# Designing a minibinder for a TonB C-terminal domain-containing protein

Our target, a TonB C-terminal domain-containing protein from unclassified Bacteroidota: MSMKKLFLIFLLLSSIPVNADKKPLIEDYDEVVATAKTAIQKSIEAPEGELYLFVQENKISGRFEFELTIHEKGLVATVFVKSNEGGSIQSQNKLKDFVKNIKFDFKMPKGKSYKFSYLFNFS

Our 83-residue starting binder: MKQEIVSALKDEYEEGGELDEVADFANDMLWLMFQSAEEEGEELDEEFLDEFFEEVAPEVEEEEGGRLRRLRRRLRRILRRLQ

The predicted pose of the binder on its target:
Amino acid sequence: MSMKKLFLIFLLLSSIPVNADKKPLIEDYDEVVATAKTAIQKSIEAPEGELYLFVQENKISGRFEFELTIHEKGLVATVFVKSNEGGSIQSQNKLKDFVKNIKFDFKMPKGKSYKFSYLFNFS
Amino acid sequence: MKQEIVSALKDEYEEGGELDEVADFANDMLWLMFQSAEEEGEELDEEFLDEFFEEVAPEVEEEEGGRLRRLRRRLRRILRRLQ
Repeated sequence: MSMKKLFLIFLLLSSIPVNADKKPLIEDYDEVVATAKTAIQKSIEAPEGELYLFVQENKISGRFEFELTIHEKGLVATVFVKSNEGGSIQSQNKLKDFVKNIKFDFKMPKGKSYKFSYLFNFS
Repeated sequence: MKQEIVSALKDEYEEGGELDEVADFANDMLWLMFQSAEEEGEELDEEFLDEFFEEVAPEVEEEEGGRLRRLRRRLRRILRRLQ
């Protein structure tokens, strides 16, 4: 098999456009909430979860109930602190800042408010 | 007591149709007030509320003064309701 033929086959394979994945549009409230909560839970999981690592590095402790508001493009617009048991204000503020910067891998219709509560238990 | 105040405040901002940014400001100030009361060993009453807001007023940006005054009024109302 000639080197030119192998090179052409490689070029053809390299030329196939890879469709960039679009964020899926999720409109159903229950599906938005379930998907968001699953993403948060994965981020808490040891040893690789981003939130797990953040909590360890910053020594965050306490039980926090936050209400998240999610806007289109999967961004967190606000985080409302509903409760804090055993956490310092520093832990609360650091966790709040982390959660406000979560970027979910889905989008939602414009003009809808998707709010849900999540209990962060770092006891 | 704290959770009753938090819930009451949240309900007032939702009933008023307030912007999320305004509700977020109120929530941050409320938890700062809770921290201040705990650090000073003070009860969360109207006297402490007034002292806290007098202390904080010069520290906020001028554009947030209206939000601060509204929050003060709402918290005073909530405290009177809860006794």

The target's site combines strands carrying Glu67, Ala77 to Asn84 and Lys115 with a helical surface carrying Ile89, Gln92, Lys96 and Lys100. The binder meets it with helices 1 and 2.

All structures and all changes in binding here are computed, not measured. Each round mutates the working design, the best binder so far, and is compared with it.

## Round 1: Val6Leu/Asp28Leu/Gln35Glu

True or false: these mutations weaken predicted binding.

Result: True, greatly. Originally, Val6 touches target Phe80 and Lys82, Asp28 pairs with target Lys96, and Gln35 meets target Ile89. The variant cannot be placed reliably. Leu28 cannot form a salt bridge, but any of the mutations could be responsible.

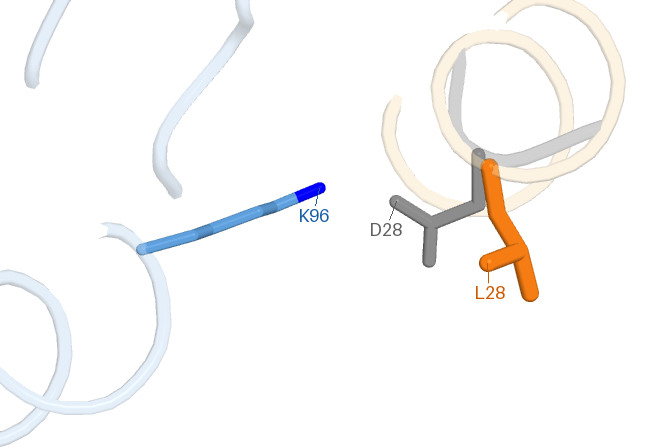
Asp28Leu overlaid on the earlier pose, with the old side chain gray, the new one orange and target Lys96 blue. Here and below, any dashes link polar atoms that lie close in one sampled model; only those that persist from model to model count as bonds in the text.

## Round 2: Glu14Met/Asp20His/Ala23Gly

Does this variant still hold onto the target as well?

Result: No, its predicted hold is far weaker, and its position uncertain. It removes Glu14's possible repulsion with target Glu67, but also the Asp20 charge that pairs with target Lys115. Glycine, replacing an alanine that grazes target Phe80, may also loosen helix 2.

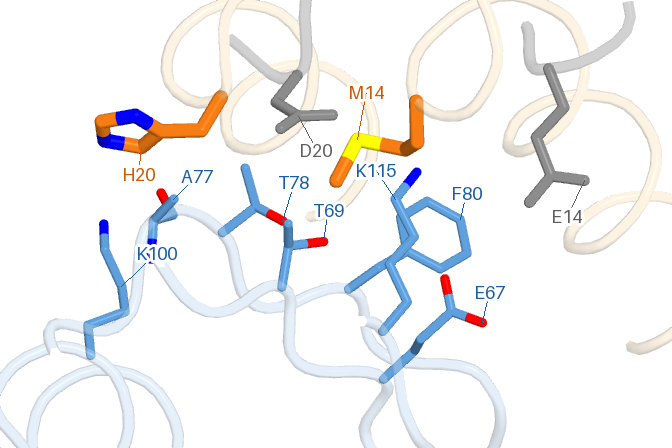
Asp20His and Glu14Met, with target residues including Glu67, Thr78 and Lys115.

## Round 3: Asp24Glu

What's the likely effect of Asp24Glu, in helix 2?

Result: Likely a large gain in binding. Aspartate already forms salt bridges with target Lys96 and Lys100. Glutamate keeps them, rests against target Thr78 and Lys96, and hydrogen-bonds to the backbone of target Val79. Its extra methylene apparently brings the strand within reach. This becomes the working design.

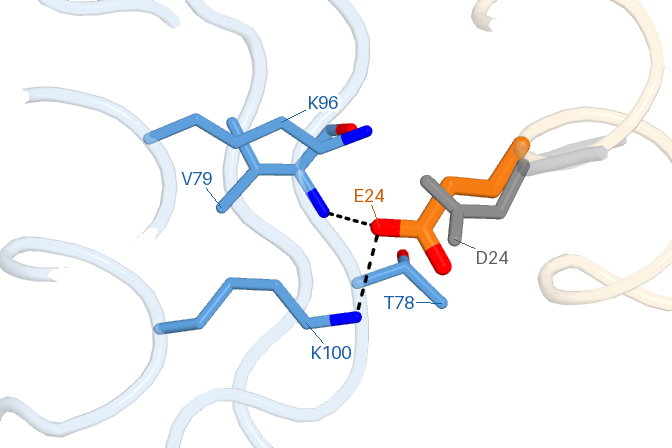
Asp24Glu with target Thr78, Val79, Lys96 and Lys100.

## Round 4: Gly17Asp/Val56Gln

True or false: this pair makes a weaker binder.

Result: True, predicted binding falls sharply. Neither loop position 17 nor position 56 in helix 3 steadily touches the target, before or after, so contacts don't explain this. Perhaps the binder's own fold suffers.

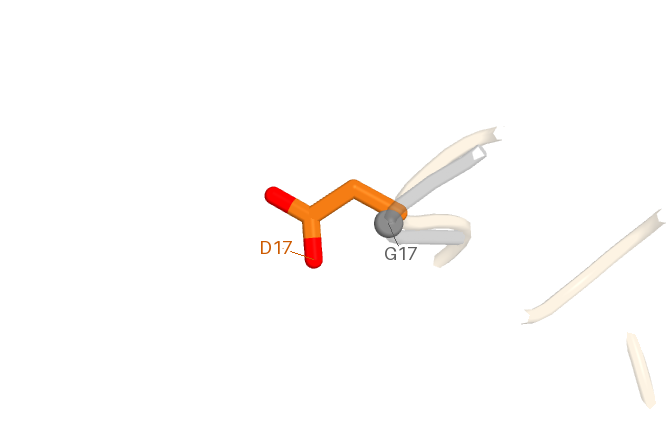
Gly17Asp, with no target residue near enough to draw.

## Round 5: Asn27Phe

Does the Asn27Phe variant hold on as well as the working design?

Result: No, it is predicted to hold far less well. In helix 2, Asn27 lies against target Phe80 and Val81 and hydrogen-bonds to the latter's backbone. Phenylalanine is bulkier and its ring cannot make that bond, which may be why no dependable complex emerges.

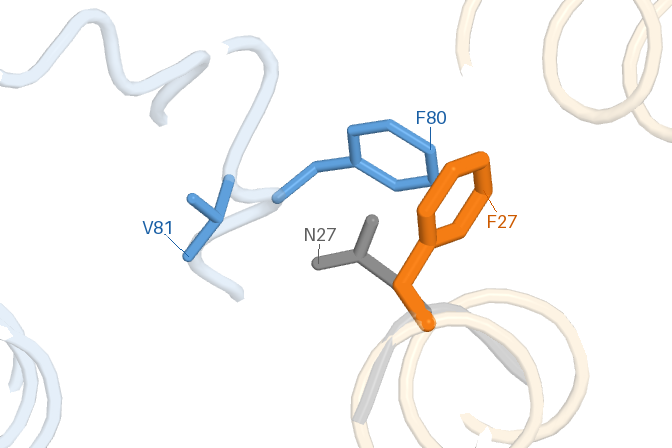
Asn27Phe overlaid on the earlier pose, beside target Phe80 and Val81.

## Round 6: Gln3Ser/Asp20Glu

What's the likely effect of this pair?

Result: Likely a large loss in binding. Gln3, in helix 1, touches target Ser83 and hydrogen-bonds to target Glu85; the shorter serine makes no lasting contact. Glu20 keeps aspartate's contacts with target Thr78 and Lys115. That points toward position 3, though neither mutation is tested alone.

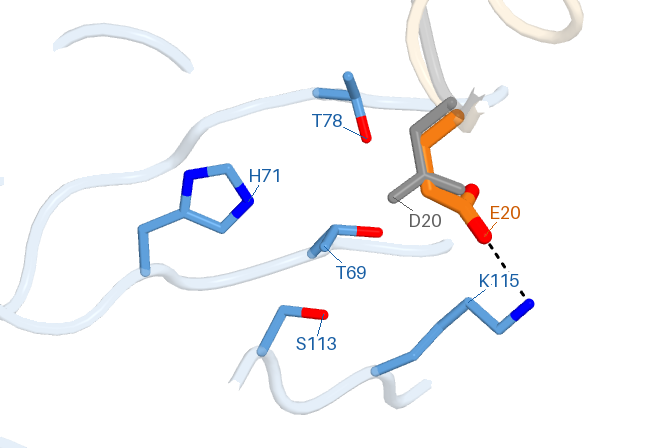
Asp20Glu with target residues including Thr78 and Lys115.

## Round 7: Gln3Met/Ala23Lys/Asp28Ile

True or false: these mutations weaken binding.

Result: True, the predicted loss is large, with no trustworthy placement. Met3 lacks the amide that bonds to target Glu85, Lys23 adds bulk and charge near target Phe80, and Ile28 removes the acid facing target Lys96. Each could contribute.

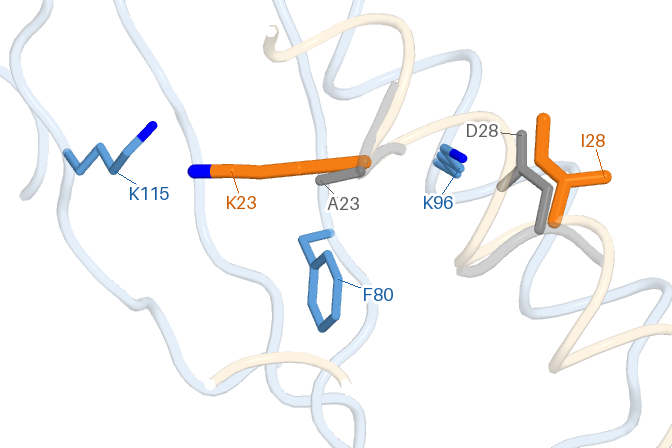
Asp28Ile and Ala23Lys overlaid on the earlier pose, with target Phe80, Lys96 and Lys115.

## Round 8: Val6Leu/Asp20Gln/Gln35Asn

Does this variant keep its hold?

Result: No, modelled binding is much weaker. The mutations enlarge the side chain against target Phe80, neutralize the partner of target Lys115 and shorten the one meeting target Ile89. With the complex unresolved, we cannot apportion blame.

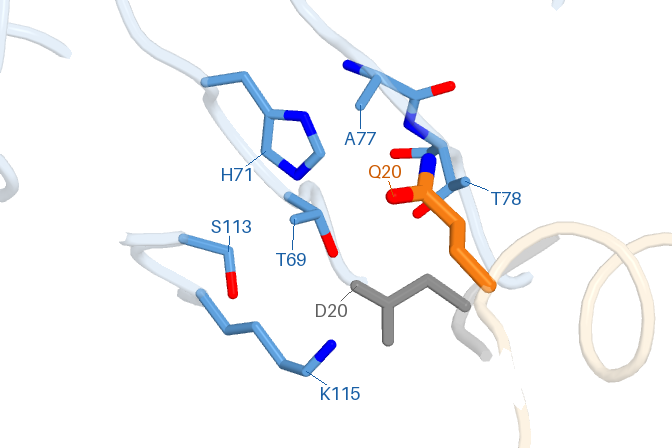
Asp20Gln overlaid on the earlier pose, with target residues including Thr78 and Lys115.

## Round 9: Lys10Gln

What should we expect from Lys10Gln, in helix 1?

Result: Likely a large loss in binding. Glutamine still touches target Phe80, but lysine's salt bridge to target Glu67 becomes a hydrogen bond, and binder Gln3 loses its bond to target Glu85. Charge pairing seems to matter here.

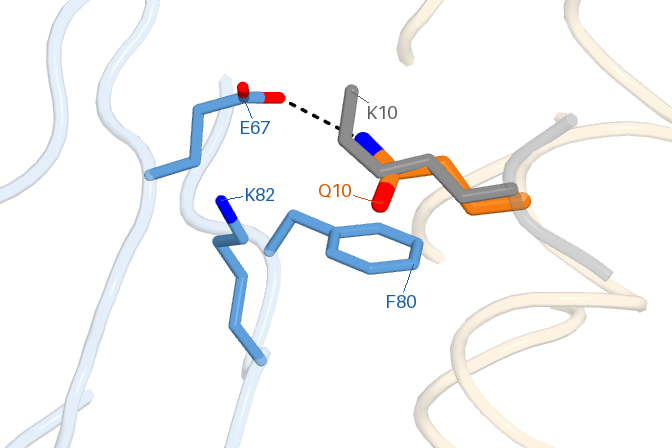
Lys10Gln with target Glu67, Phe80 and Lys82.

## Round 10: Asn27Tyr

True or false: Asn27Tyr makes a weaker binder.

Result: True, far weaker in the prediction, and without a settled position. Despite its hydroxyl, tyrosine fares like phenylalanine. A large ring probably cannot fit where the compact amide meets the backbone of target Val81.

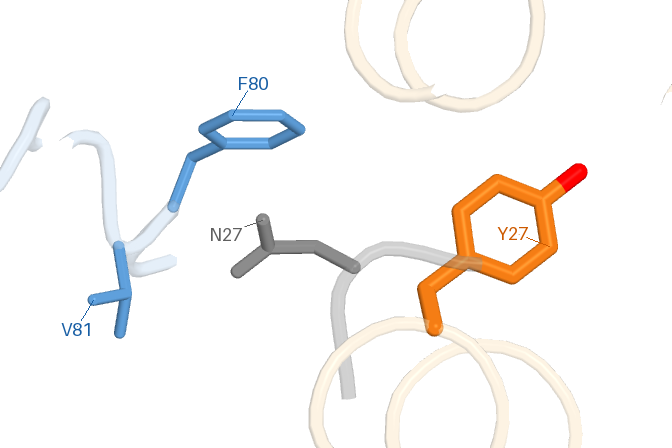
Asn27Tyr overlaid on the earlier pose, beside target Phe80 and Val81.

## Round 11: Glu24Ile

Does the Glu24Ile variant grip the target as well as before?

Result: No, its predicted grip is much poorer, and its placement doubtful. Isoleucine can neither pair with target Lys96 and Lys100 nor hydrogen-bond through its side chain to target Val79, which plausibly explains the loss.

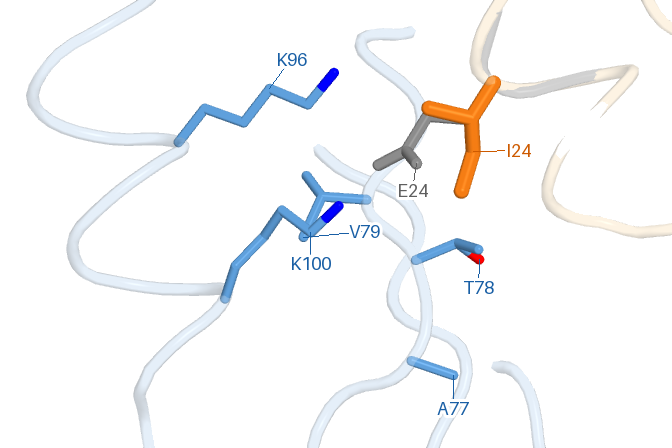
Glu24Ile overlaid on the earlier pose, with target residues including Val79, Lys96 and Lys100.

## Round 12: Glu24Leu

What's the likely effect of leucine at the same position?

Result: Likely a steep drop in binding. Leucine keeps only the contact with target Thr78; the salt bridges and backbone bond vanish, and binder Asn27 no longer nestles against target Val81. Hydrophobic contact appears a poor substitute for glutamate's polar tip.

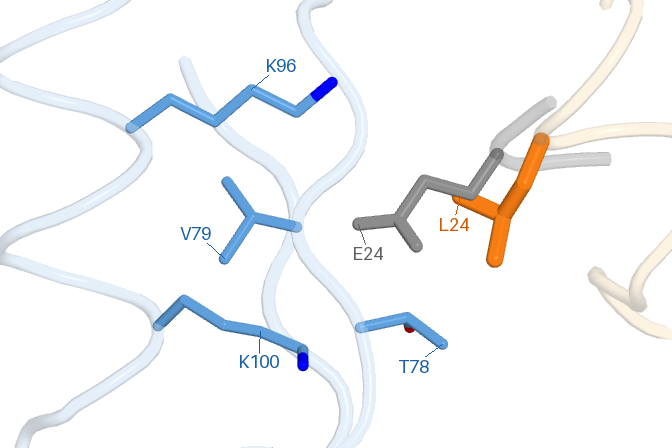
Glu24Leu with target Thr78, Val79, Lys96 and Lys100.

## Round 13: Val6Glu/Glu24Met/Asp28Gln

True or false: this combination weakens binding.

Result: True, computed binding drops heavily, and no reliable arrangement appears. The acids facing target Lys96 and Lys100 turn neutral, while a charge replaces the valine against target Phe80. Either kind of change could hurt.

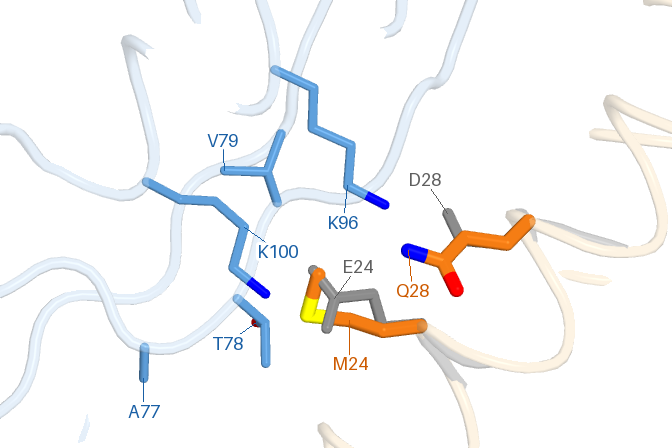
Glu24Met and Asp28Gln overlaid on the earlier pose, with target residues including Lys96 and Lys100.

## Round 14: Lys10Tyr/Glu24Asp/Gly65Leu

Does this variant hold on just as well?

Result: No, we predict a far weaker hold. Asp24 keeps its salt bridges but no longer reaches target Val79, undoing round 3. Tyr10 trades the salt bridge with target Glu67 for a hydrogen bond and packing. Position 65, in helix 4, stays off the interface. Target Phe80 gains contact with binder Ala23 but loses binder Val6.

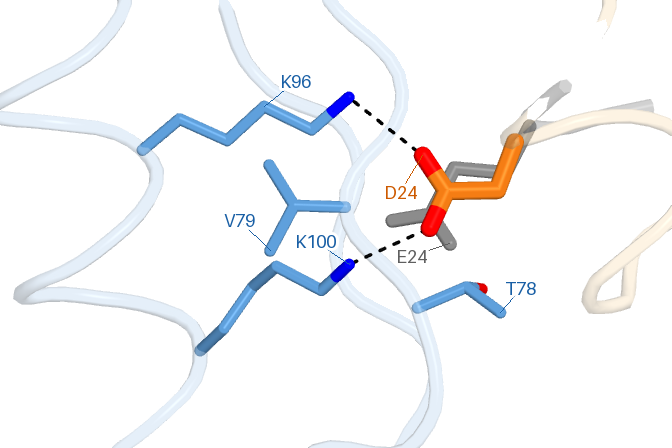
Glu24Asp with target Thr78, Val79, Lys96 and Lys100.

## Round 15: Lys10Glu

What's the likely effect of this charge reversal?

Result: Likely a loss in binding. Glu10 still touches target Phe80 but now faces a like charge in target Glu67. It also finds a salt bridge with target Lys82, which may explain why it costs less than neutral glutamine.

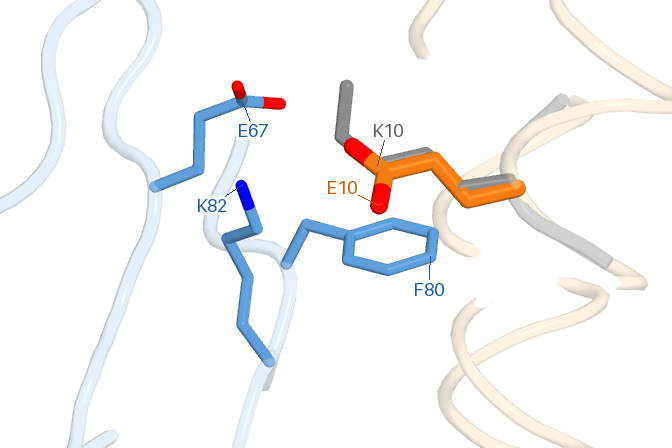
Lys10Glu with target Glu67, Phe80 and Lys82.

## Round 16: Lys10Phe/Glu24Gln/Asn27Tyr

True or false: these mutations make a weaker binder.

Result: True, predicted binding is far weaker and the docking uncertain. The charges that pair with target Glu67 and Lys100 are gone, and Tyr27 is already damaging alone, so we learn little about Phe10 or Gln24 individually.

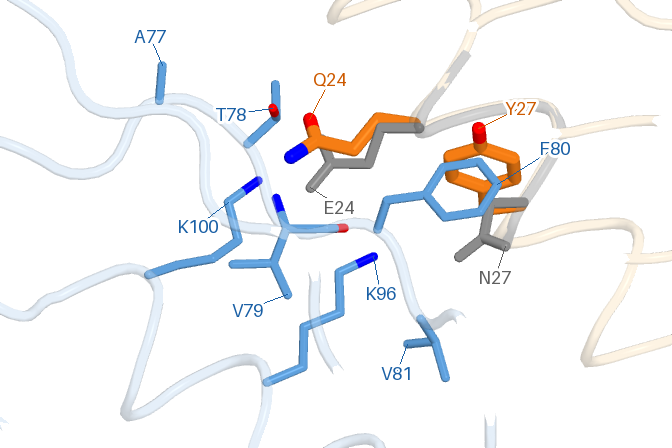
Glu24Gln and Asn27Tyr overlaid on the earlier pose, with target residues including Val79, Val81, Lys96 and Lys100.

## Round 17: Asp20Pro/Leu32Tyr

Does this variant still hold onto the target as well?

Result: Yes, and it is predicted to hold better. Pro20 keeps touching target Thr78 but gives up the salt bridge to target Lys115. Position 32 makes no steady contact either way. Binder Ala23 settles against target Phe80, and binder Gln3 shifts its hydrogen bond from target Glu85 to the backbone of target Lys82. Proline may suit the start of helix 2, though we cannot separate the mutations. Both enter the working design.

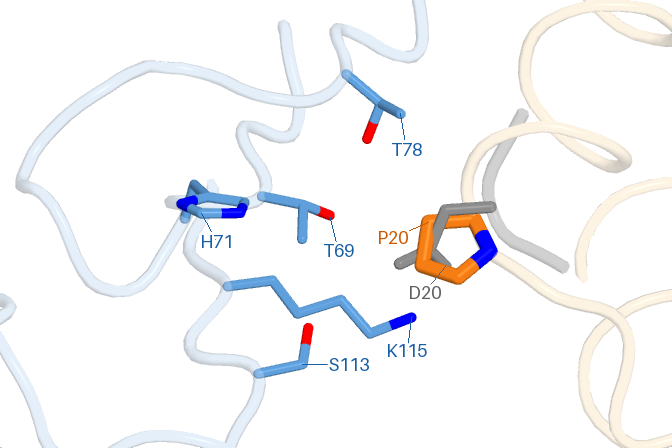
Asp20Pro with target residues including Thr78 and Lys115.

## Round 18: Gln3Lys/Leu19Ser/Gln35Asp

What should we expect from this combination?

Result: Likely a gain in binding. Lys3 stays against target Ser83 but loses the backbone bond to target Lys82, Asp35 still meets target Ile89, and loop position 19 remains without steady contact. These contacts don't explain the gain; serine might cap helix 2. All three mutations are carried forward.

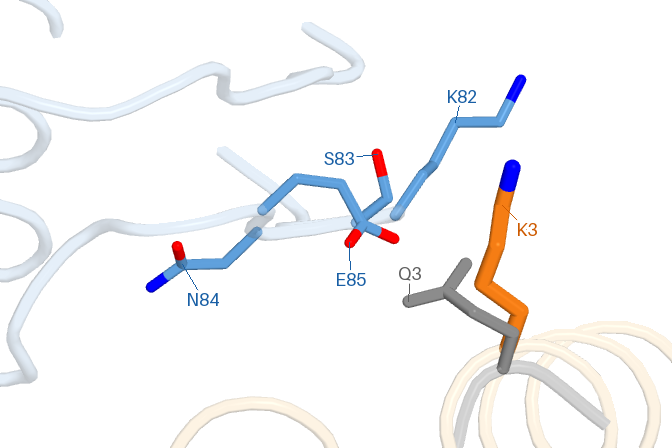
Gln3Lys with target Lys82, Ser83, Asn84 and Glu85.

## Round 19: Ala23Met

True or false: Ala23Met weakens binding.

Result: False; predicted binding barely shifts. Methionine leans on target Phe80 as alanine does, and its extra length finds no new partner. The working design keeps alanine.

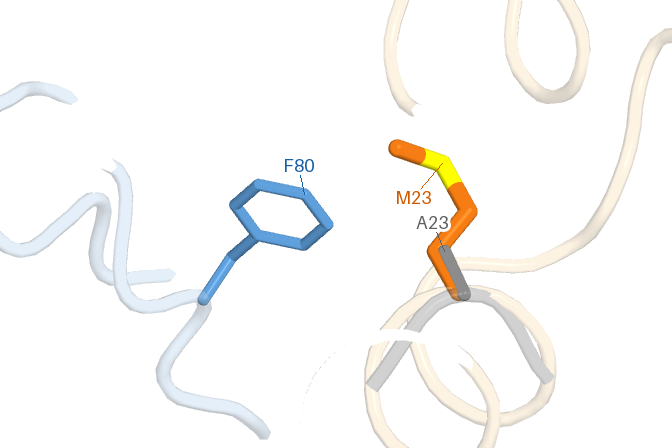
Ala23Met beside target Phe80.

## What does this target want?

The best design overall comes from round 18. It carries Gln3Lys/Leu19Ser/Asp20Pro/Asp24Glu/Leu32Tyr/Gln35Asp, has a confidently modelled interface, and is predicted to bind far better than the start.

Its sequence: MKKEIVSALKDEYEEGGESPEVAEFANDMLWYMFDSAEEEGEELDEEFLDEFFEEVAPEVEEEEGGRLRRLRRRLRRILRRLQ

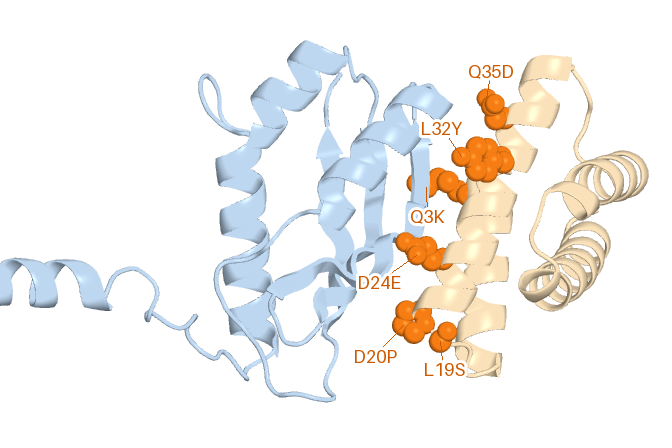
The final complex, with the target pale blue, the binder pale orange and side chains that differ from the start as orange spheres.

The predictions favor a helix that offers hydrogen bonds to the target's strand backbone and acids to its lysines. Binder position 24 wants glutamate, long enough to reach target Val79 while pairing with target Lys96 and Lys100. Position 27 wants compact, polar asparagine against target Val81. On helix 1, position 10 does best with lysine, pairing with target Glu67 and touching target Phe80.

Around these, binder Val6 and Ala23 give target Phe80 nonpolar contact, Asp28 pairs with target Lys96, and Trp31 bonds to the backbone of target Val81 while covering target Ser83, Asn84 and Gln92. Of these, only position 23 is tested alone, and it tolerates methionine. An acid at position 20 appears dispensable, at least with Pro20 and Tyr32 together.

The predictions disfavor a shorter or hydrophobic side chain at 24, aromatic rings at 27, and glutamine or glutamate at 10. They also favor caution away from the interface, where mutations with no steady target contact can still cost much of the expected binding.